The surface this nanobody (VHH) covers is a shallow patch on a PqqD family protein from Sphingomonas, where the edge of a β-strand lies beside a helix. The strand offers its exposed backbone. Between strand and helix sits a greasy strip of leucine and phenylalanine, and the helix side is lined with glutamates, so the patch is oily in the middle and negatively charged at the rim.

Every structure and every ranking below comes out of a computer model, not a lab, so real binding could turn out differently.

Target sequence: MTYLSKMADRLTEAEIDDEIVVMRTDTGEFYSLTGTAAAIWRLIDGTRDRAAVTCALSDEFNGQKASISREVNEFVSELEELGLITHS
Starting nanobody: EVQLVESGGGLVQPGGSLRLSCVGSGRNVNSYSRGWYRQAPGQEPEFLARIFTTGLKQYADSVKGRFTISRDLAKSTVYLQMDYLKPEDTAVYYCNAINTKTGEEAWGQGTQVTVSS

Co-folded model of the target and the binder:
């Protein structure tokens, strides 16, 4: 079981009007997250694996679990490649 | 098998704006992330922005909110809105697509942007 955590030591973030802006403090690169991406990001807090994120989104958005699972997996993989999250 | 065509470049005065377009075609083109790079003569290519298939947008520090990436999935087109242009933005701008599953890359031919009075 692997919990998802933000790379908090290397990030700053702010939310304005349903947009989350995340900046890597080591590179200055920044990311804009809205909609489902923002919702997933809010759920990544060190207490949830991918399945738990999917379940939480299914409850929140009342959507089909299989579709939400694909979206979560794709997005989490992107965040891992970008060095924005880690596993614990 | 994915083809990319950039357009929208040209000559603009300092402080002006341009919107670049990157029209994509080919199998599953909307399943590729799309990015913008630029290269001035004698310089290394510079990453500017990328939009992922999930809608996540990534920006280089160098553009500091002056550039905005967006997409129109129905037209398979990605845009780069460039505001408050400076002479140092003068470069050839390239569109790029990456298949997130395979790592396959495609590049456009580039469009010249010149910022000069």
């Amino acid at each position: 079981m692997t919990y998802l955590s933000k790379m908090a030591d290397r990030l700053t973030e702010a939310e304005i009007d349903d947009e989350i802006v995340v900046m890597r403090t080591d590179t200055g690169e920044f990311y804009s997250l809205t909609g489902t991406a923002a919702a997933i990001w809010r759920l990544i807090d060190g207490t949830r694996d991918r399945a738990a994120v999917t379940c939480a989104l299914s409850d929140e958005f009342n959507g089909q679990k299989a579709s939400i699972s694909r979206e979560v997996n794709e997005f989490v993989s992107e965040l891992e490649e970008l060095g924005l999250i880690t596993h614990s | 098998e994915v083809q990319l065509v950039e357009s929208g470049g040209g000559l603009v005065q300092p402080g002006g704006s341009l919107r670049l377009s990157c029209v994509g075609s080919g199998r599953n083109v909307n399943s590729y992330s799309r990015g913008w790079y630029r290269q001035a003569p004698g310089q290394e290519p510079e990453f500017l922005a990328r939009i992922f298939t999930t809608g996540l947008k990534q920006y280089a520090d160098s553009v500091k909110g002056r550039f905005t990436i967006s997409r129109d999935l129905a037209k398979s087109t990605v845009y780069l809105q460039m505001d408050y242009l400076k002479p140092e933005d003068t470069a050839v701008y390239y569109c790029n697509a990456i298949n997130t599953k395979t790592g396959e890359e495609a590049w456009g031919q580039g469009t010249q942007v010149t910022v000069s009075s």

Numbers simply count along each chain as shown, not by an antibody numbering scheme. On the target, the strand residues are G28, E29, F30, Y31, S32 and L33. The helices supply A37, E74, F75, E78, L79, E81 and L82.

The starting binder works almost entirely through CDR2. The backbones of its K57 and Y59 hydrogen-bond with the backbones of the target's S32 and F30, so the loop pairs with the strand edge. Its L56 sits on the target's Y31, L33 and F75, and its F52 covers E78 and L82. Its T53 and T54 hydrogen-bond to E74 and E78, Q58 hydrogen-bonds to E29 and rests on Y31, and D61, just past the loop, touches G28. Each mutant below is compared with the incumbent, meaning the best design up to that point.

### Mutant 1: T53D

Swapping the binder's T53 for aspartate makes computed binding go down sharply, so the starting design remains the incumbent. T53 is a small polar residue that hydrogen-bonds to the target's E74. With D53 the model no longer settles on a trustworthy placement, so there are no new contacts to read. The likely trouble is charge: aspartate puts a negative group next to a glutamate that is also negative.

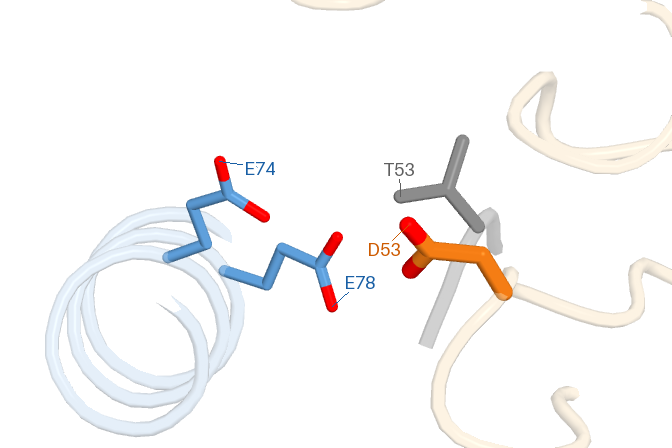
Close-up of T53D near the target's E74 and E78, with the old side chain in gray, the new one in orange and the target's residues in blue. These views use one predicted model apiece and draw its polar contacts as dashes; some don't hold up in repeat predictions, and the text doesn't count them.

### Mutant 2: F52L and K57T

With F52L and K57T made together, the design underperforms the incumbent in silico by a wide margin, and neither swap is kept. F52 is the aromatic that covers the target's E78 and L82. K57 pairs backbone to backbone with S32 and also lays its side chain against that residue. The mutant has no reliable predicted pose. Leucine is smaller than phenylalanine, and threonine lacks lysine's length and positive charge, so either loss could matter. The pair can't tell us which does.

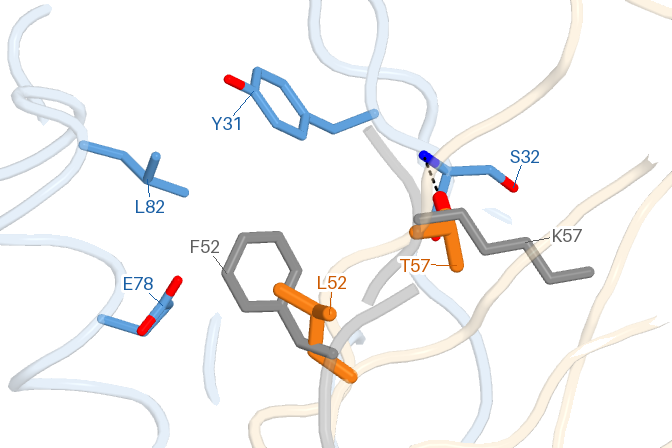
Close-up of F52L and K57T, with the target's Y31, S32, E78 and L82.

### Mutant 3: T53V

T53V leaves predicted binding about level with the incumbent, which stays in place. Valine is close to threonine in size but has no hydroxyl, so the hydrogen bond to the target's E74 disappears and V53 simply rests against that residue. The level result suggests that this hydrogen bond adds little on its own.

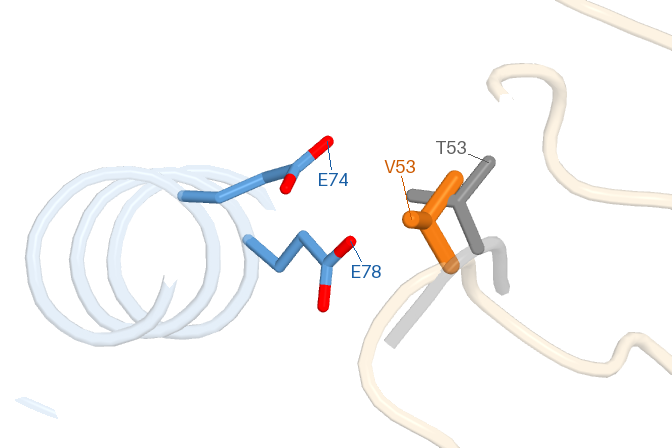
Close-up of T53V beside the target's E74 and E78.

### Mutant 4: T53P and Y59F

T53P and Y59F, introduced together, give a mutant that outperforms the incumbent in silico, and both swaps are carried forward. P53 gives up the hydrogen bond to the target's E74 and makes only slight contact with E78. F59 keeps everything Y59 had: the backbone pairing with F30 and the packing against its side chain. So the tyrosine's hydroxyl seems dispensable, which makes sense for a ring resting on another ring. Which swap brings the gain, or whether both do, stays open.

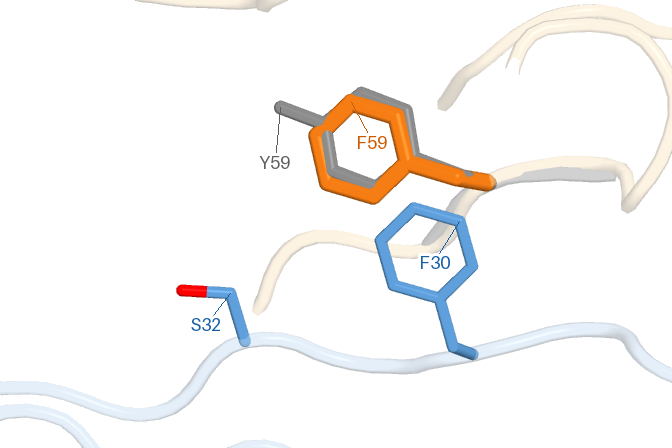
Close-up of Y59F, with the target's F30 and S32.

### Mutant 5: P53K

Replacing the new P53 with lysine produces no real change in predicted binding, so P53 stays. This may surprise, because the contacts look richer: K53 packs against the target's E74 and forms a salt bridge with it, while the binder's Q58 picks up a hydrogen bond to Y31. A plausible reading is that a charge pair at a water-exposed rim gains little, since both groups are already comfortable in water.

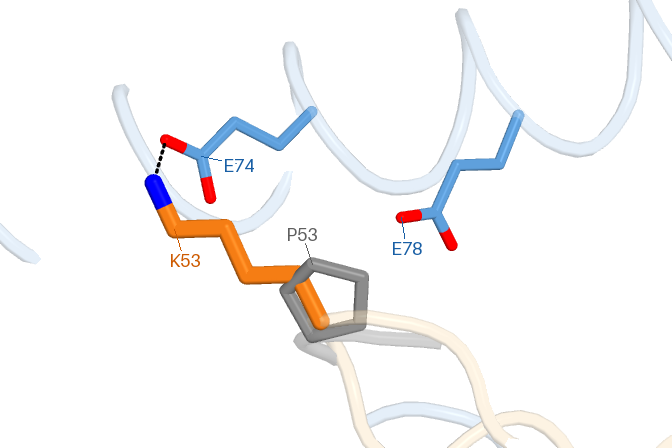
Close-up of P53K, with the target's E74 and E78.

### Mutant 6: Q58F

Q58F is predicted to bind far more weakly than the incumbent, and Q58 is retained. The glutamine does two jobs, hydrogen-bonding to the target's E29 and packing on Y31. Phenylalanine could in principle still meet the tyrosine, but its side chain can't hydrogen-bond to a glutamate. That lost polar partner is the likeliest reason, though the model offers no dependable pose to check it against.

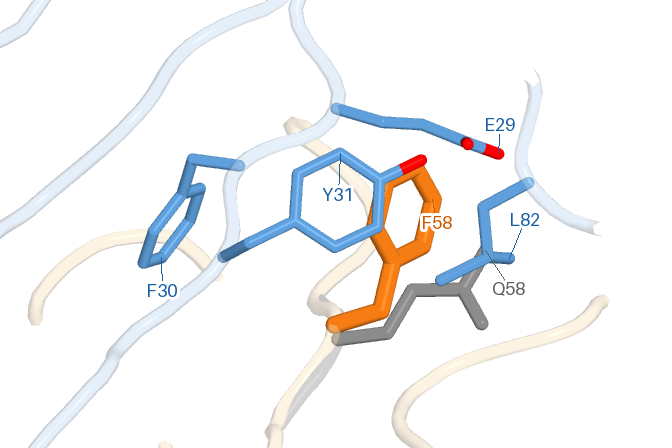
Close-up of Q58F laid onto the earlier design's pose, with the target's E29, F30, Y31 and L82.

### Mutant 7: K57Y

With K57Y, computed binding drops a long way, and the incumbent keeps its lysine. K57 sits in the middle of the strand pairing, its backbone bonded to that of the target's S32 and its side chain lying against the same residue. Any amino acid could in principle supply the backbone part, so the side chain evidently matters to the model. Tyrosine swaps a flexible, positively charged chain for a rigid, neutral ring, and on a target this rich in glutamate the lost charge may hurt. No confident placement emerges to confirm it.

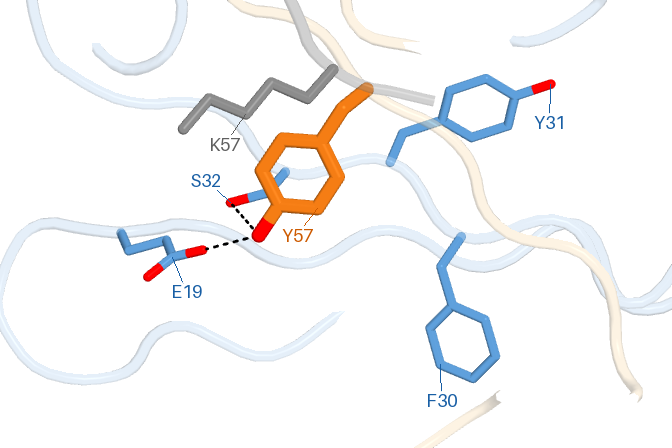
Close-up of K57Y, with the target's E19, F30, Y31 and S32.

### Mutant 8: L56F

L56F underperforms badly in silico, so L56 stays for now. This leucine is the greasy centre of the loop, in contact with the target's Y31, L33 and F75. Phenylalanine is just as oily, so polarity isn't the issue. Size is the better suspect: the ring is bulkier than leucine and may not fit the space between strand and helix. The model gives no pose it trusts.

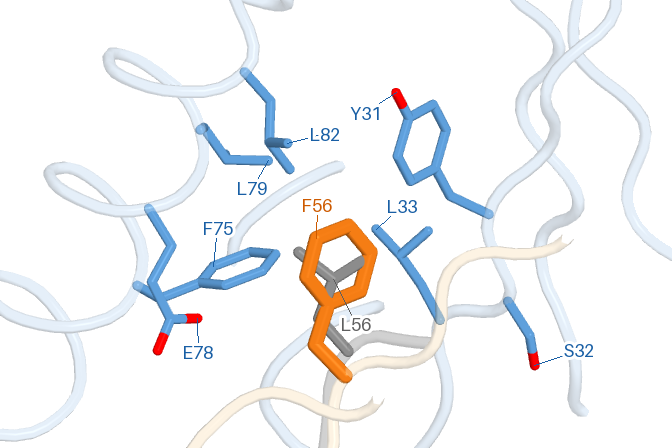
Close-up of L56F, with the target's Y31, S32, L33, F75, E78, L79 and L82.

### Mutant 9: T100E

Moving to CDR3, T100E gives weaker predicted binding than the incumbent, and T100 is kept. The threonine only grazes the target's E81. Glutamate at this spot brings a second negative charge close to that residue, and repulsion is the natural inference. The binder's Q58 gains a hydrogen bond to Y31, but that doesn't rescue the ranking.

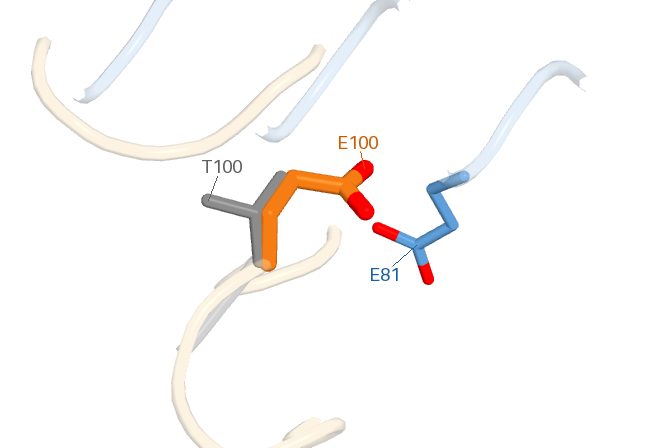
Close-up of T100E beside the target's E81.

### Mutant 10: L56I

L56I yields stronger predicted binding, and I56 enters the incumbent. Leucine and isoleucine have the same atoms in a different branching pattern, so this is a change of shape and not of oiliness. I56 keeps its contact with the target's L33 and F75, gives up Y31 and reaches L79 on the helix. The backbone of the neighbouring T54 also gains a hydrogen bond to E78. The isoleucine shape probably suits the greasy strip better.

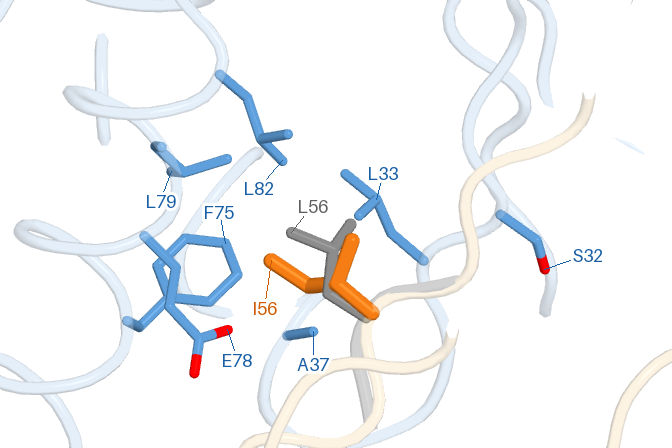
Close-up of L56I, with the target's S32, L33, A37, F75, E78, L79 and L82.

### Mutant 11: I56Y and K57S

I56Y combined with K57S sends computed binding down steeply, and the incumbent is unchanged. I56 packs on the target's L33, F75 and L79, while K57 pairs with S32. Tyrosine is larger and carries a polar hydroxyl into an oily spot; serine is short and uncharged where lysine was long and positive. Both are plausible culprits, but they came together and the pose is unreliable, so the blame can't be divided.

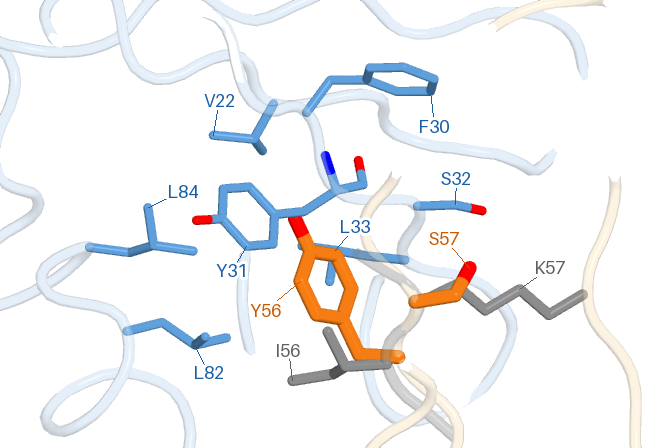
Close-up of I56Y and K57S laid onto the earlier design's pose, with the target's V22, F30, Y31, S32, L33, L82 and L84.

### Mutant 12: F52G

F52G, a swap that removes the whole side chain, is predicted to bind much more weakly, so F52 remains. Where the phenylalanine covered the target's E78 and L82, G52 hardly meets E78 at all. The rest of the binder partly fills in, with I56 now touching E78 and L82 and D61 reaching F30. The ranking suggests that these don't make up for the missing aromatic bulk.

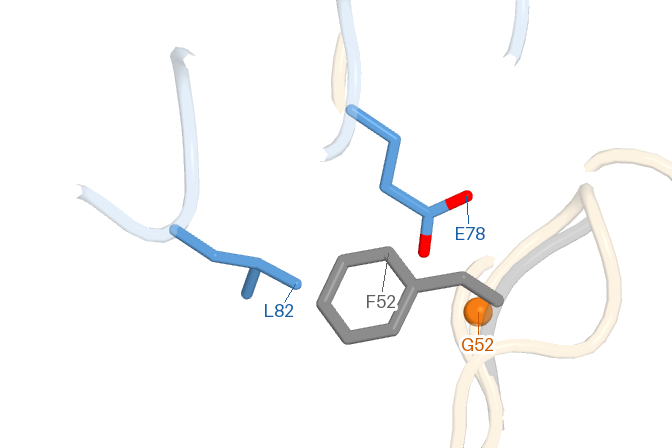
Close-up of F52G, with the target's E78 and L82.

### Mutant 13: F59M

F59M underperforms the incumbent in silico, and F59 stays. The backbone pairing with the target's F30 survives, but M59 no longer packs on that residue's side chain. D61 moves into contact with F30, while F52 loses its contact with E78. Methionine is oily but not aromatic, so the simplest inference is that a flat ring suits F30 better than a flexible chain.

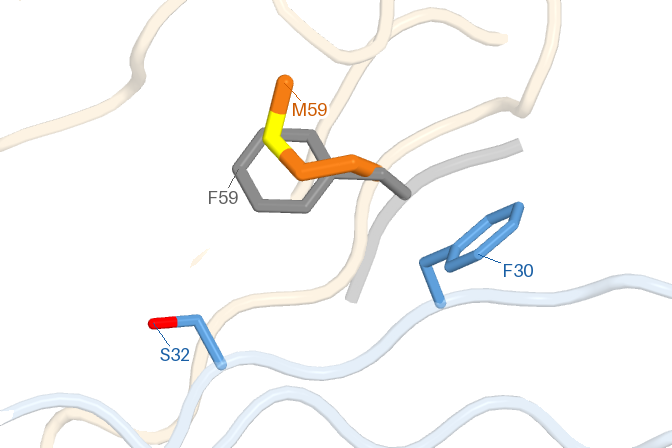
Close-up of F59M, with the target's F30 and S32.

### Mutant 14: F52K and I56W

Together, F52K and I56W leave predicted binding far weaker, and neither is adopted. F52 covers the target's E78 and L82, and I56 fills the space by L33, F75 and L79. Lysine might attract E78 but is a poor match for oily L82, and tryptophan is much larger than isoleucine. Either could be to blame, and there is no confident pose to separate them.

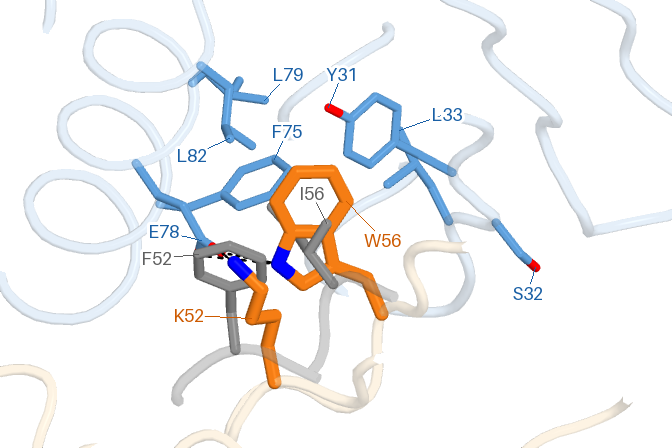
Close-up of F52K and I56W, with the target's Y31, S32, L33, F75, E78, L79 and L82.

### Mutant 15: K57F

K57F puts computed binding far below the incumbent's, so K57 holds its place. The lysine's job is still to pair with the target's S32 and pack against it. Phenylalanine, like the tyrosine tried here earlier, is a neutral ring, and the result is equally poor, again without a trustworthy pose. That fits the idea that the long, positive side chain is useful here.

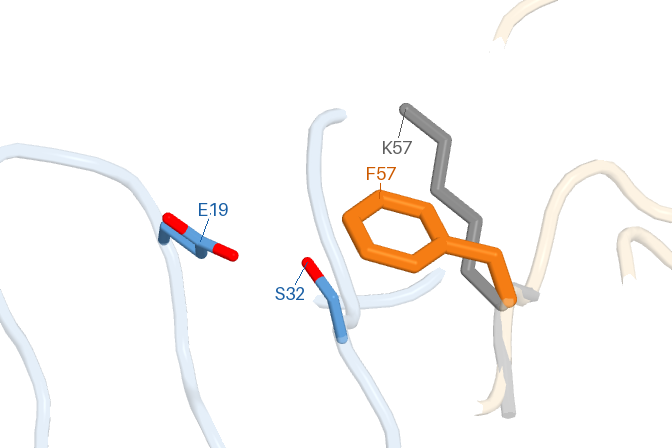
Close-up of K57F, with the target's E19 and S32.

### Mutant 16: T100S

T100S outperforms the incumbent in silico and replaces it. Serine keeps threonine's hydroxyl and drops a methyl group. Both residues make the same faint contact with the target's E81, so the listed contacts don't explain the gain.

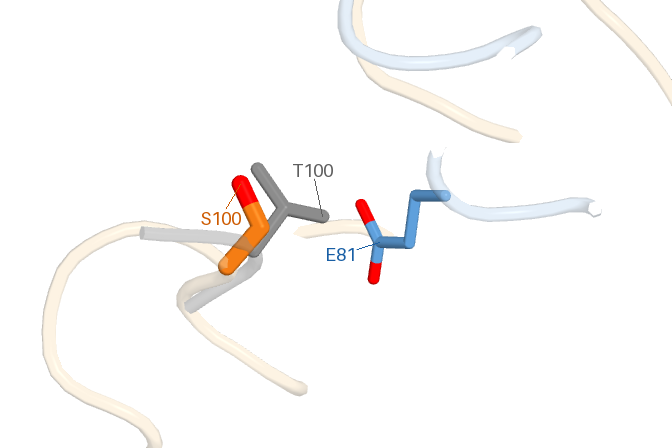
Close-up of T100S beside the target's E81.

### Mutant 17: I56L

Putting leucine back with I56L makes predicted binding weaker, and I56 stays. L56 returns to its old contacts, the target's Y31, L33 and F75, and loses L79. This mirrors the earlier L56I swap in a slightly different background, which strengthens the inference that the isoleucine shape fits better.

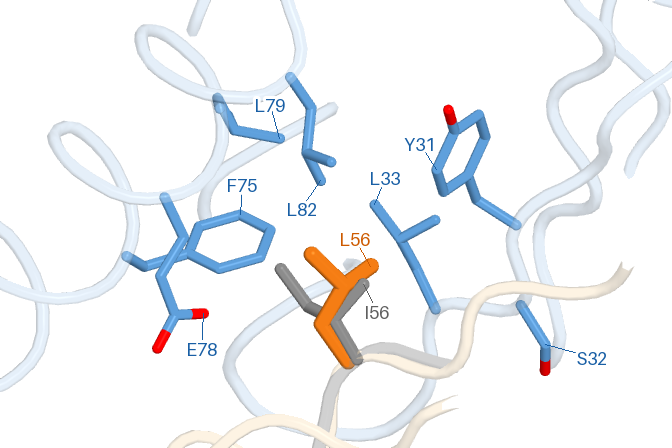
Close-up of I56L, with the target's Y31, S32, L33, F75, E78, L79 and L82.

### Mutant 18: F52Y and S100T

F52Y with S100T lowers computed binding, and the incumbent stands. Y52 still packs on the target's E78 and L82, and T100 still only brushes E81, so the contacts show no cause. S100T undoes a swap that had helped, which may account for the drop. Whether the added hydroxyl at position 52 costs anything is unresolved.

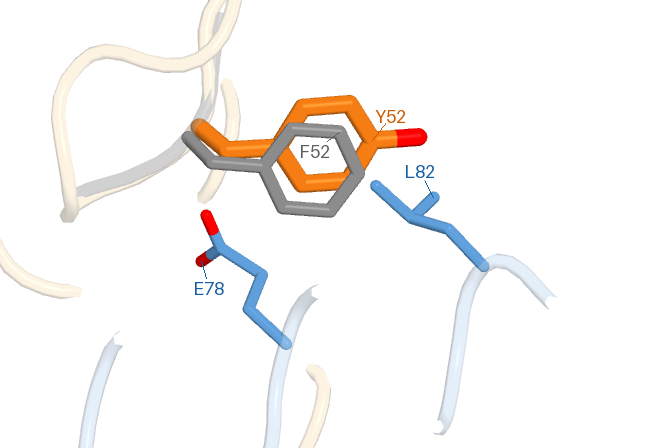
Close-up of F52Y, with the target's E78 and L82.

### The final design

The best design overall is the T100S mutant, which differs from the start by T53P, L56I, Y59F and T100S. Its computed ranking is far better than the starting design's, though the model is only moderately confident in the interface.

Final nanobody: EVQLVESGGGLVQPGGSLRLSCVGSGRNVNSYSRGWYRQAPGQEPEFLARIFPTGIKQFADSVKGRFTISRDLAKSTVYLQMDYLKPEDTAVYYCNAINSKTGEEAWGQGTQVTVSS

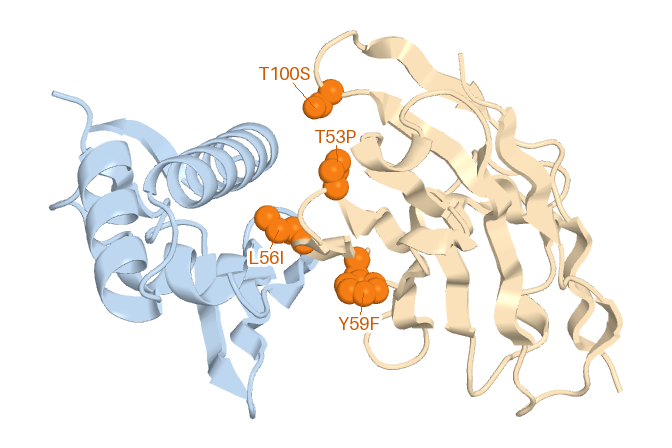
The whole final complex, with the target in pale blue, the binder in pale orange and the side chains that differ from the start as orange spheres.

### What this target wants from a binder

The predictions favor a CDR2 that pairs with the target's strand edge through the backbones of positions 57 and 59 and drops a medium-sized oily side chain between strand and helix. At position 56, isoleucine ranks above leucine, and phenylalanine fares badly. Tyrosine and tryptophan also failed there, but only alongside other swaps.

Position 52 needs real bulk over E78 and L82: phenylalanine serves, and glycine does not. Position 59 favors an aromatic against F30, with phenylalanine ahead of methionine. Position 57 favors lysine, since both aromatic replacements fail on their own. Position 58 favors glutamine, which can hydrogen-bond to E29, though only one alternative was tried.

The rim is more forgiving, provided its charge is respected. Position 53 tolerates valine, proline or lysine, and position 100 does best with small serine. Avoid acidic residues at both, where they would face E74 and E81, and don't count on an added salt bridge at the rim to improve the prediction.